The target is a Rieske 2Fe-2S domain-containing protein from Pseudomonadota.

Target sequence: MPEYRTIAKVADVPTNGSKLVVVDGRELLVCNSRDEIHVVENRCSHQDQPLDGGRVRNGYIFCPVHGMRFKLDNGEAIGQLTRVPLCVFDSRVVDGEVQVRLDPPDS

Starting minibinder sequence: QISEKEFKKLLSKLDEEDIEFFYRILKNYLENGEKYGITENELYEMFANLVSDELSPKEIKKLFDRLFYEYIKKYLQ

Predicted starting complex, target first:
Amino acid sequence: MPEYRTIAKVADVPTNGSKLVVVDGRELLVCNSRDEIHVVENRCSHQDQPLDGGRVRNGYIFCPVHGMRFKLDNGEAIGQLTRVPLCVFDSRVVDGEVQVRLDPPDS
Amino acid sequence: QISEKEFKKLLSKLDEEDIEFFYRILKNYLENGEKYGITENELYEMFANLVSDELSPKEIKKLFDRLFYEYIKKYLQ
């Protein structure tokens, strides 16, 4: 199992919003919905569009291009445009820091 | 179906960026032919989940119907 690594401070993540971070060349969104932190890939599975700029509300992130939404807790795609879930990473908050475990690079 | 006073009251409860986001999605689907796979009901459900912390289900329905109708009317002109 990869170890947790710090990628952001909770204080830098907008309440009911997101912050884009780049970790090992991967674009991740650190989302804060209802004071819960979720870390997801910055990519809508529909046409590989960026999710950055989408709204974060009520446990969802909404794609800014077509408005379909993904559940932040498990990545489930809600809508008709794709059934491919959003990649959601294992994350935690320790001492005000957002930490994530990323898949091994050789998987 | 709602009065102008009630309409403005409901809008004032919402984050203006959420309203702008909703209109951008409507515009994109209507003007650019991005209607494939999406229905009015799916737009309603997207809107409802966008604003559910601010509005009751009845308020959501009323506001959605007013916003959707006004945008469609503008689009058809």
């Amino acid at each position: 199992m990869p170890e947790y690594r710090t990628i952001a401070k909770v204080a830098d993540v907008p309440t009911n919003g997101s912050k884009l971070v780049v970790v090992d060349g991967r674009e991740l969104l650190v989302c804060n919905s209802r004071d819960e932190i979720h870390v997801v890939e910055n990519r809508c599975s529909h046409q590989d569009q960026p999710l950055d700029g989408g709204r974060v509300r009520n446990g969802y992130i909404f794609c800014p291009v077509h408005g379909m939404r993904f559940k932040l807790d498990n990545g489930e795609a809600i809508g008709q445009l794709t059934r491919v879930p959003l990649c959601v990473f294992d994350s935690r908050v320790v001492d005000g820091e957002v930490q994530v475990r990323l898949d091994p690079p050789d998987s | 179906q709602i009065s102008e006073k009630e309409f403005k009251k409901l809008l004032s409860k919402l984050d203006e960026e959420d309203i702008e986001f909703f209109y951008r999605i409507l515009k994109n689907y209507l003007e650019n032919g991005e209607k494939y796979g999406i229905t009015e009901n799916e737009l309603y459900e997207m809107f409802a989940n966008l604003v559910s912390d601010e509005l009751s289900p009845k308020e959501i329905k009323k506001l959605f119907d007013r916003l959707f109708y006004e945008y469609i009317k503008k689009y058809l002109q």

All structures and effects below come from a structure prediction model rather than from measurement, and real binding may differ.

Round 1 introduces Asp18Tyr/Glu34Thr/Asp53Thr into the binder, and predicted affinity decreases sharply. The model can no longer place the binder reliably. In the starting design, Asp18 in helix 2 forms salt bridges with target Arg55 and Arg57, Asp53 in helix 3 pairs with target Arg34, and loop residue Glu34 has no consistent partner. Removing carboxylates that face arginines is the likely cost. The starting design remains the template, the best design so far, on which each round builds.

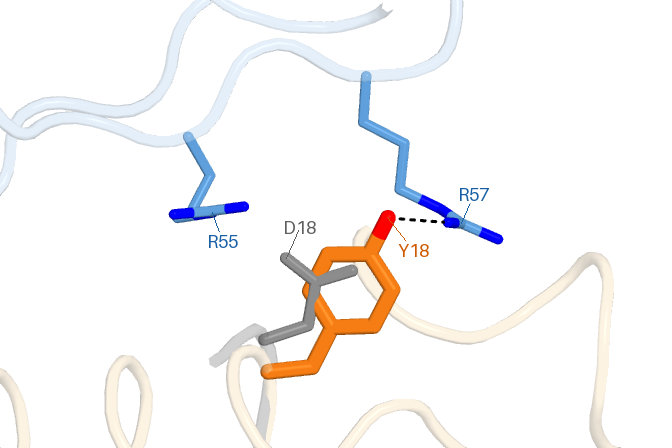
Asp18Tyr beside target Arg55 and Arg57, with the old side chain in gray, the new one in orange and target residues in blue. In every panel, a dashed line is a polar contact in that particular model; the description keeps to bonds found in a majority of the models.

Round 2 tests Asp15Trp/Leu50Trp, which greatly underperforms in silico. Again no dependable complex emerges. In the template, loop residue Asp15 pairs with target Arg55 and Arg57, while Leu50 in helix 3 rests against both arginines and target Phe62. Lost charge, added bulk or both could be responsible.

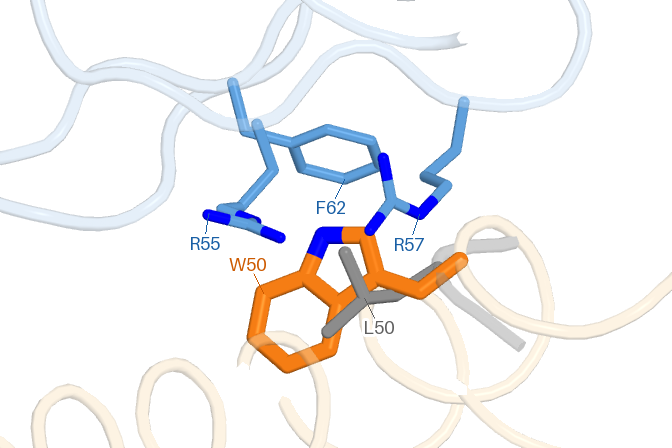
Leu50Trp with target Arg55, Arg57 and Phe62.

With Asp18Asn alone in round 3, predicted affinity decreases. The binder's position becomes uncertain. Asparagine is nearly the size of aspartate but neutral, so the charge facing target Arg55 and Arg57 appears to matter.

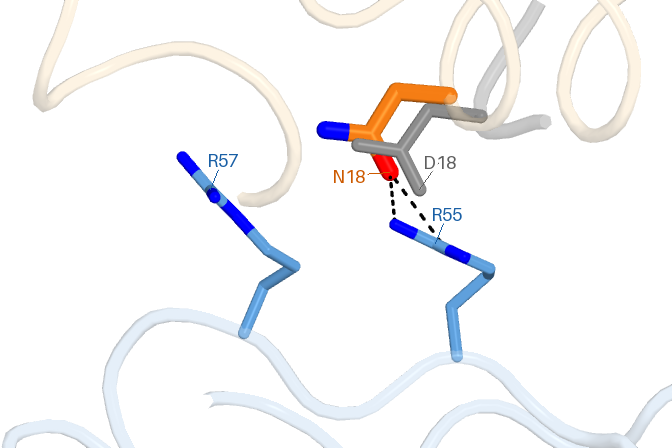
Asp18Asn next to target Arg55 and Arg57.

Round 4 makes the substitution Asn49Leu, and predicted affinity increases greatly. This helix 3 position keeps its backbone hydrogen bond to target Asn58 and still lies against target Tyr60, Phe62 and Arg69. A hydrophobic side chain probably suits that largely aromatic surface better than an amide. Elsewhere, binder Arg24 gains a hydrogen bond to the backbone of target Gly53, and binder Asp15 loses its bridge to target Arg57. This design becomes the template.

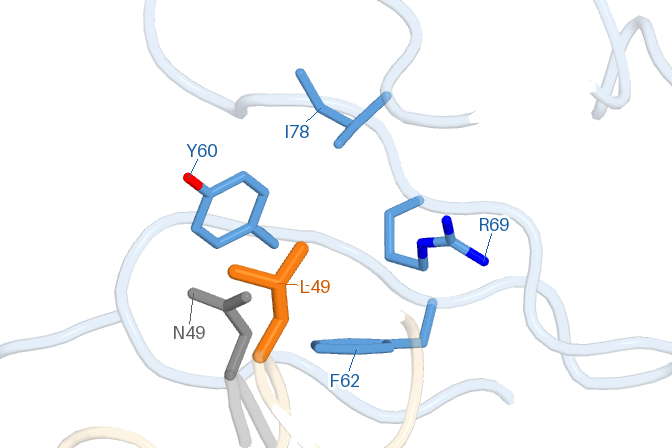
Asn49Leu among target Tyr60, Phe62, Arg69 and Ile78.

Phe21Tyr/Leu49Ile, in round 5, leaves predicted affinity essentially unchanged. Ile49 reproduces the contacts of leucine. In helix 2, Tyr21 stays against target Arg55, Phe62 and Pro64 and adds a hydrogen bond to the backbone of target Cys63, but binder Arg24 and Asn32 lose their hydrogen bonds. Gains and losses may cancel, and the template is retained.

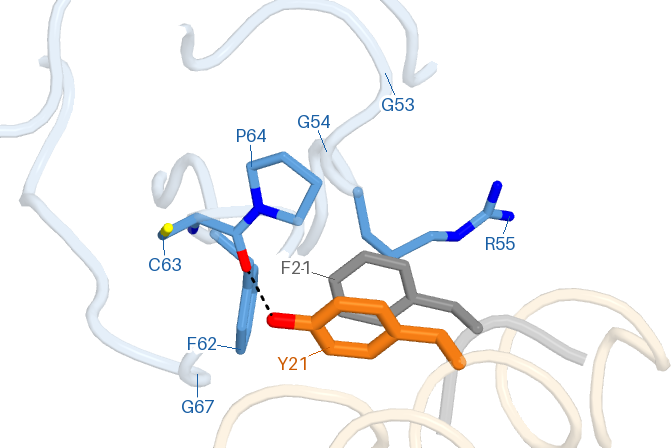
Phe21Tyr with target Arg55, Phe62, Cys63 and Pro64.

In round 6, Met46Glu underperforms in silico by a wide margin. Methionine, in helix 3, covers target Phe62, Gly67 and Arg69. Glutamate still reaches Phe62 and forms a salt bridge with Arg69, but loses Gly67. The new ion pair probably cannot repay the cost of burying a charge beside an aromatic ring.

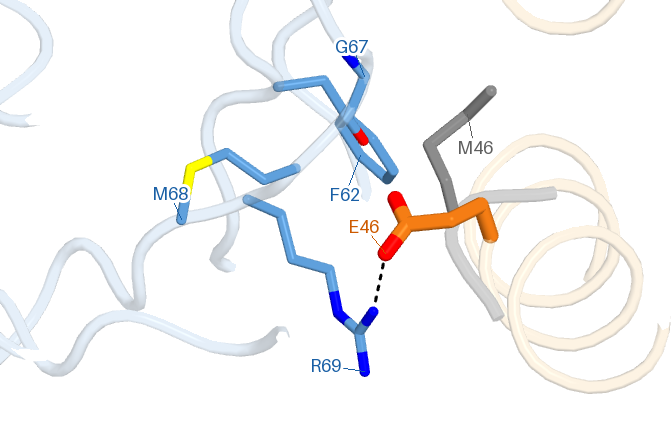
Met46Glu facing target Phe62, Gly67 and Arg69.

Round 7 brings Ile38Val/Asp53Glu, and predicted affinity increases. Loop residue 38 still touches target His66 and Leu81, while residue 53 keeps its salt bridge with target Arg34 and its contact with target Asn58. The unchanged partners do not explain the gain, and neither substitution can be credited alone. Both enter the template.

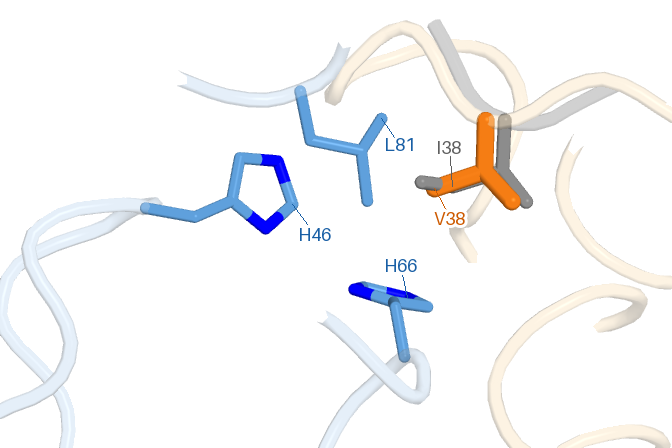
Ile38Val near target His46, His66 and Leu81.

Round 8 combines Ile25Val/Val38Ile/Glu42Tyr, giving a large decrease in predicted affinity. The shorter Val25 in helix 2 loses target Pro64 and Val65, and Ile38 loses target Leu81. In helix 3, Glu42 has a salt bridge with target Arg69 and a hydrogen bond to the backbone of target Gln80; tyrosine gives up both and bonds to the backbone of target Gly67 instead. Since isoleucine at 38 served in earlier templates, the other two substitutions are the stronger suspects.

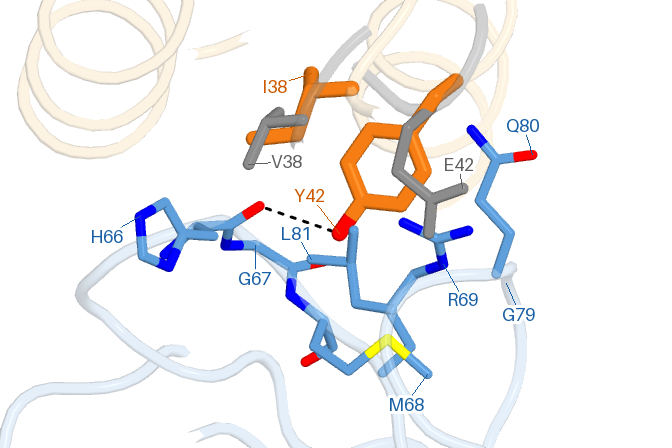
Glu42Tyr and Val38Ile with target His66, Gly67, Arg69, Gln80 and Leu81.

The round 9 variant, Gly33Thr/Val38Phe/Glu42Gln, strongly underperforms in silico. Thr33 loses the faint contact that this loop glycine makes with target His66. Phe38 only grazes target His66, Gly67 and Met68, and neutral Gln42 drops the bridge to target Arg69, merely brushing target Gln80. Both replacements of Glu42 thus forfeit that bridge, although neither is tested alone.

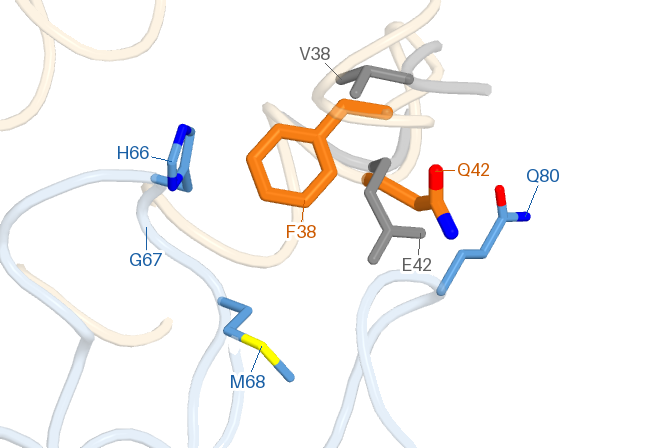
Glu42Gln and Val38Phe near target His66, Gly67, Met68 and Gln80, with the old binder overlaid on the new pose.

Round 10 tries Glu17Lys/Phe21Tyr/Asn32Asp, which outperforms the template in silico. In helix 2, Lys17 trades a salt bridge with target Arg55 for simple side-chain contact, so that ion pair seems dispensable. Tyr21 again bonds to the backbone of target Cys63, and loop residue Asp32 preserves the hydrogen bond to target His66. Phe21Tyr also featured in the neutral round 5, so its new bond is no guarantee of a gain. All three substitutions are carried forward.

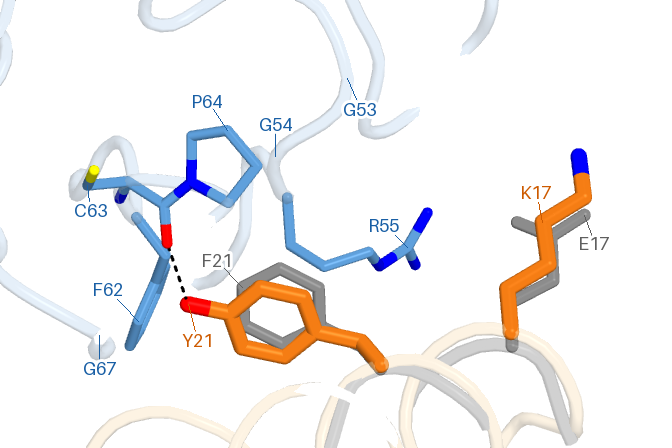
Phe21Tyr and Glu17Lys with target Arg55, Phe62, Cys63 and Pro64.

Predicted affinity decreases steeply with Met46Tyr/Leu50Trp in round 11. The model finds no convincing arrangement of the two chains. Met46 and Leu50 lie one helical turn apart and share target Phe62, so two larger rings may overcrowd this surface.

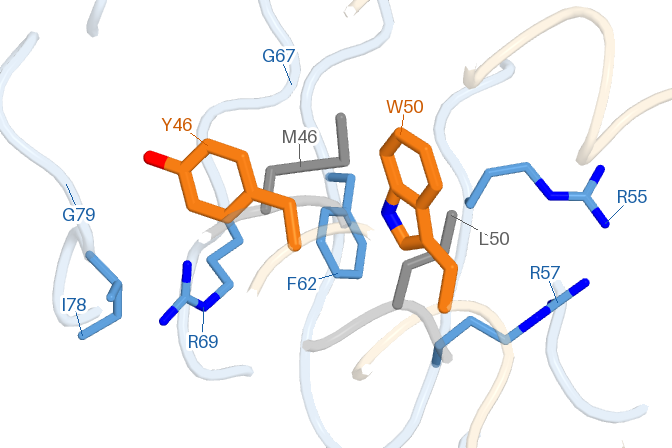
Met46Tyr and Leu50Trp opposite target Arg55, Arg57, Phe62, Gly67 and Arg69.

In round 12, Lys17Asp/Tyr29Leu underperforms in silico. Despite its complementary charge, the short Asp17 hardly reaches target Arg55. Leu29 in helix 2 meets target His66 more closely than tyrosine does, but binder Val38 loses that histidine and binder Tyr36 loses its backbone hydrogen bond to target His46. Shorter reach at 17 or a disturbed loop could account for the decline.

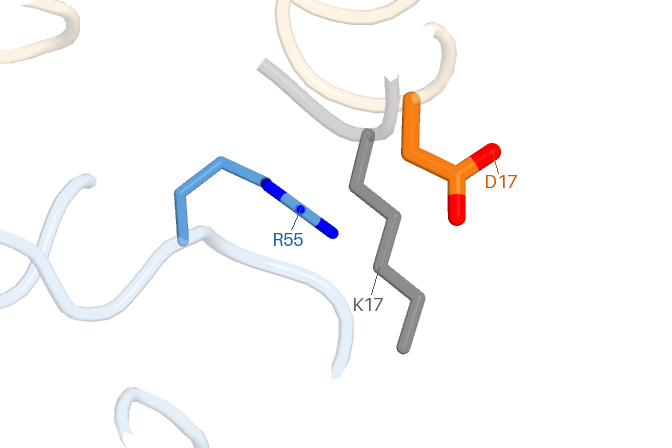
Lys17Asp beside target Arg55.

Round 13 changes only Leu50Phe, and predicted affinity decreases. The ring touches the same target residues, Arg55, Arg57 and Phe62, but the backbone hydrogen bond at this position shifts from target Asn58 to Arg57, and binder Ser52 loses its own bond to Asn58. Together with the two tryptophan variants, this suggests limited room at 50.

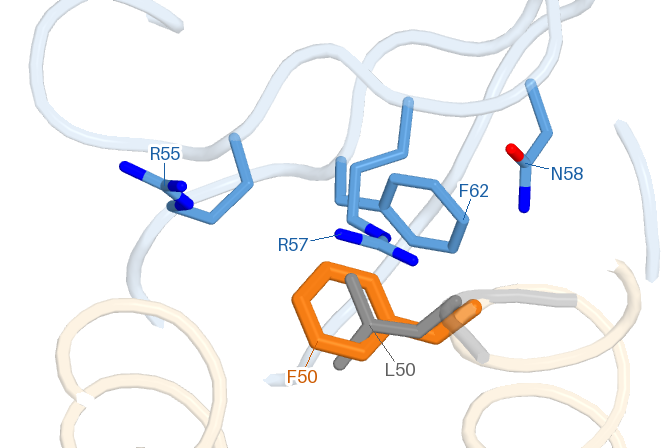
Leu50Phe with target Arg55, Arg57, Asn58 and Phe62.

For Met46Phe/Leu49Tyr/Glu54Asp in round 14, the decrease in predicted affinity is large. Phe46 loses target Arg69, while Tyr49 picks it up but gives up target Phe62 and the backbone bond to target Asn58. Further along helix 3, Glu54 pairs with target Arg57, which the shorter aspartate fails to do. Any of these losses could contribute.

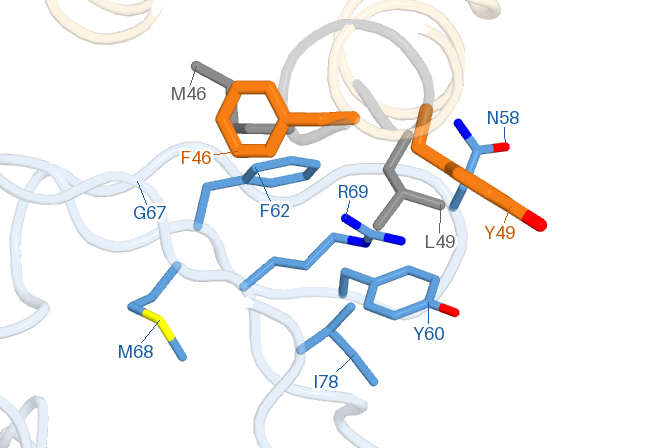
Leu49Tyr and Met46Phe near target Asn58, Tyr60, Phe62, Gly67 and Arg69.

Round 15 introduces Asp15Tyr/Tyr36Val, which performs on a par with the template in silico. By now Asp15 only skims target Arg55, so little is surrendered when tyrosine settles against target Arg57. Val36 keeps the loop's backbone bond to target His46 and its contacts with target Gln47 and His66. Both positions appear tolerant, and the template stands.

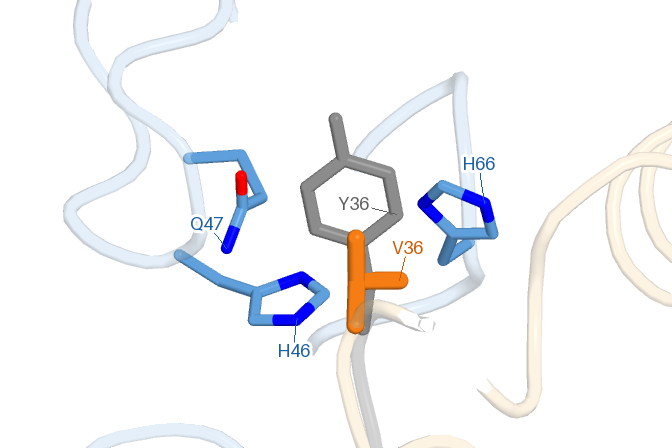
Tyr36Val with target His46, Gln47 and His66.

In round 16, Met46Ile/Leu49Phe/Val51Ile markedly underperforms in silico. Ile46 loses target Arg69, and binder Glu42 loses its bond to the backbone of target Gln80. Phe49 extends its contacts to target Arg69 and Ile78, while residue 51 in helix 3 remains marginal to target Asn58. The wider reach of the ring does not rescue the design, perhaps because it fits poorly or because methionine is hard to replace.

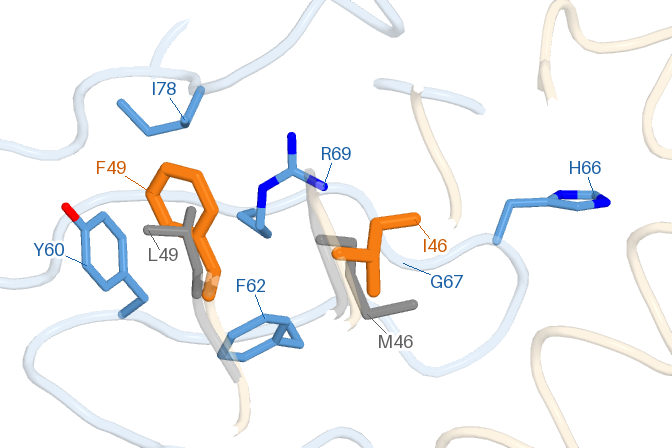
Leu49Phe and Met46Ile among target Tyr60, Phe62, Gly67, Arg69 and Ile78.

The best design overall is the template from round 10. It carries Glu17Lys/Phe21Tyr/Asn32Asp/Ile38Val/Asn49Leu/Asp53Glu, has a confidently modelled interface and far outperforms the starting design in silico.

Final sequence: QISEKEFKKLLSKLDEKDIEYFYRILKNYLEDGEKYGVTENELYEMFALLVSEELSPKEIKKLFDRLFYEYIKKYLQ

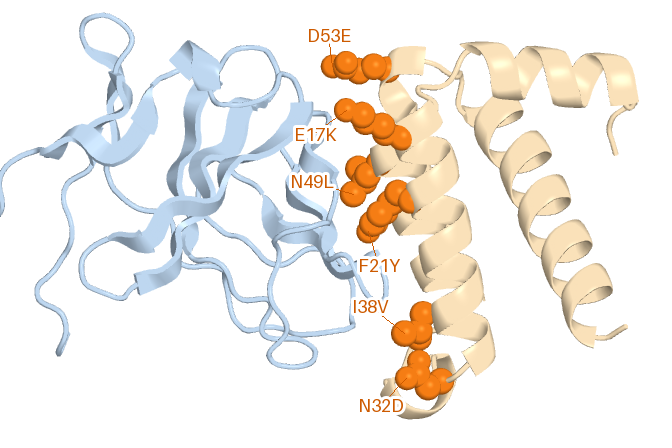
The whole final complex, with the target in pale blue, the binder in pale orange and side chains that differ from the start as orange spheres.

Against this target, the predictions favor a moderately sized hydrophobic core around target Tyr60 and Phe62: an aromatic residue at binder position 21, methionine at 46, leucine or possibly isoleucine at 49, and leucine at 50. Around that core they favor carboxylates facing the target's arginines, most clearly binder Asp18 against Arg55 and Arg57. Evidence from combined substitutions also supports Glu42 against target Arg69, Glu53 against target Arg34 and Glu54 against target Arg57. Binder Ile25, Asp32 and Val38 surround target His66 in the preferred design, while positions 15 and 36 allow some freedom and 17 need not be acidic. The changes to avoid are neutralizing Asp18, placing a charge at 46 and crowding positions 46, 49 or 50 with aromatic rings.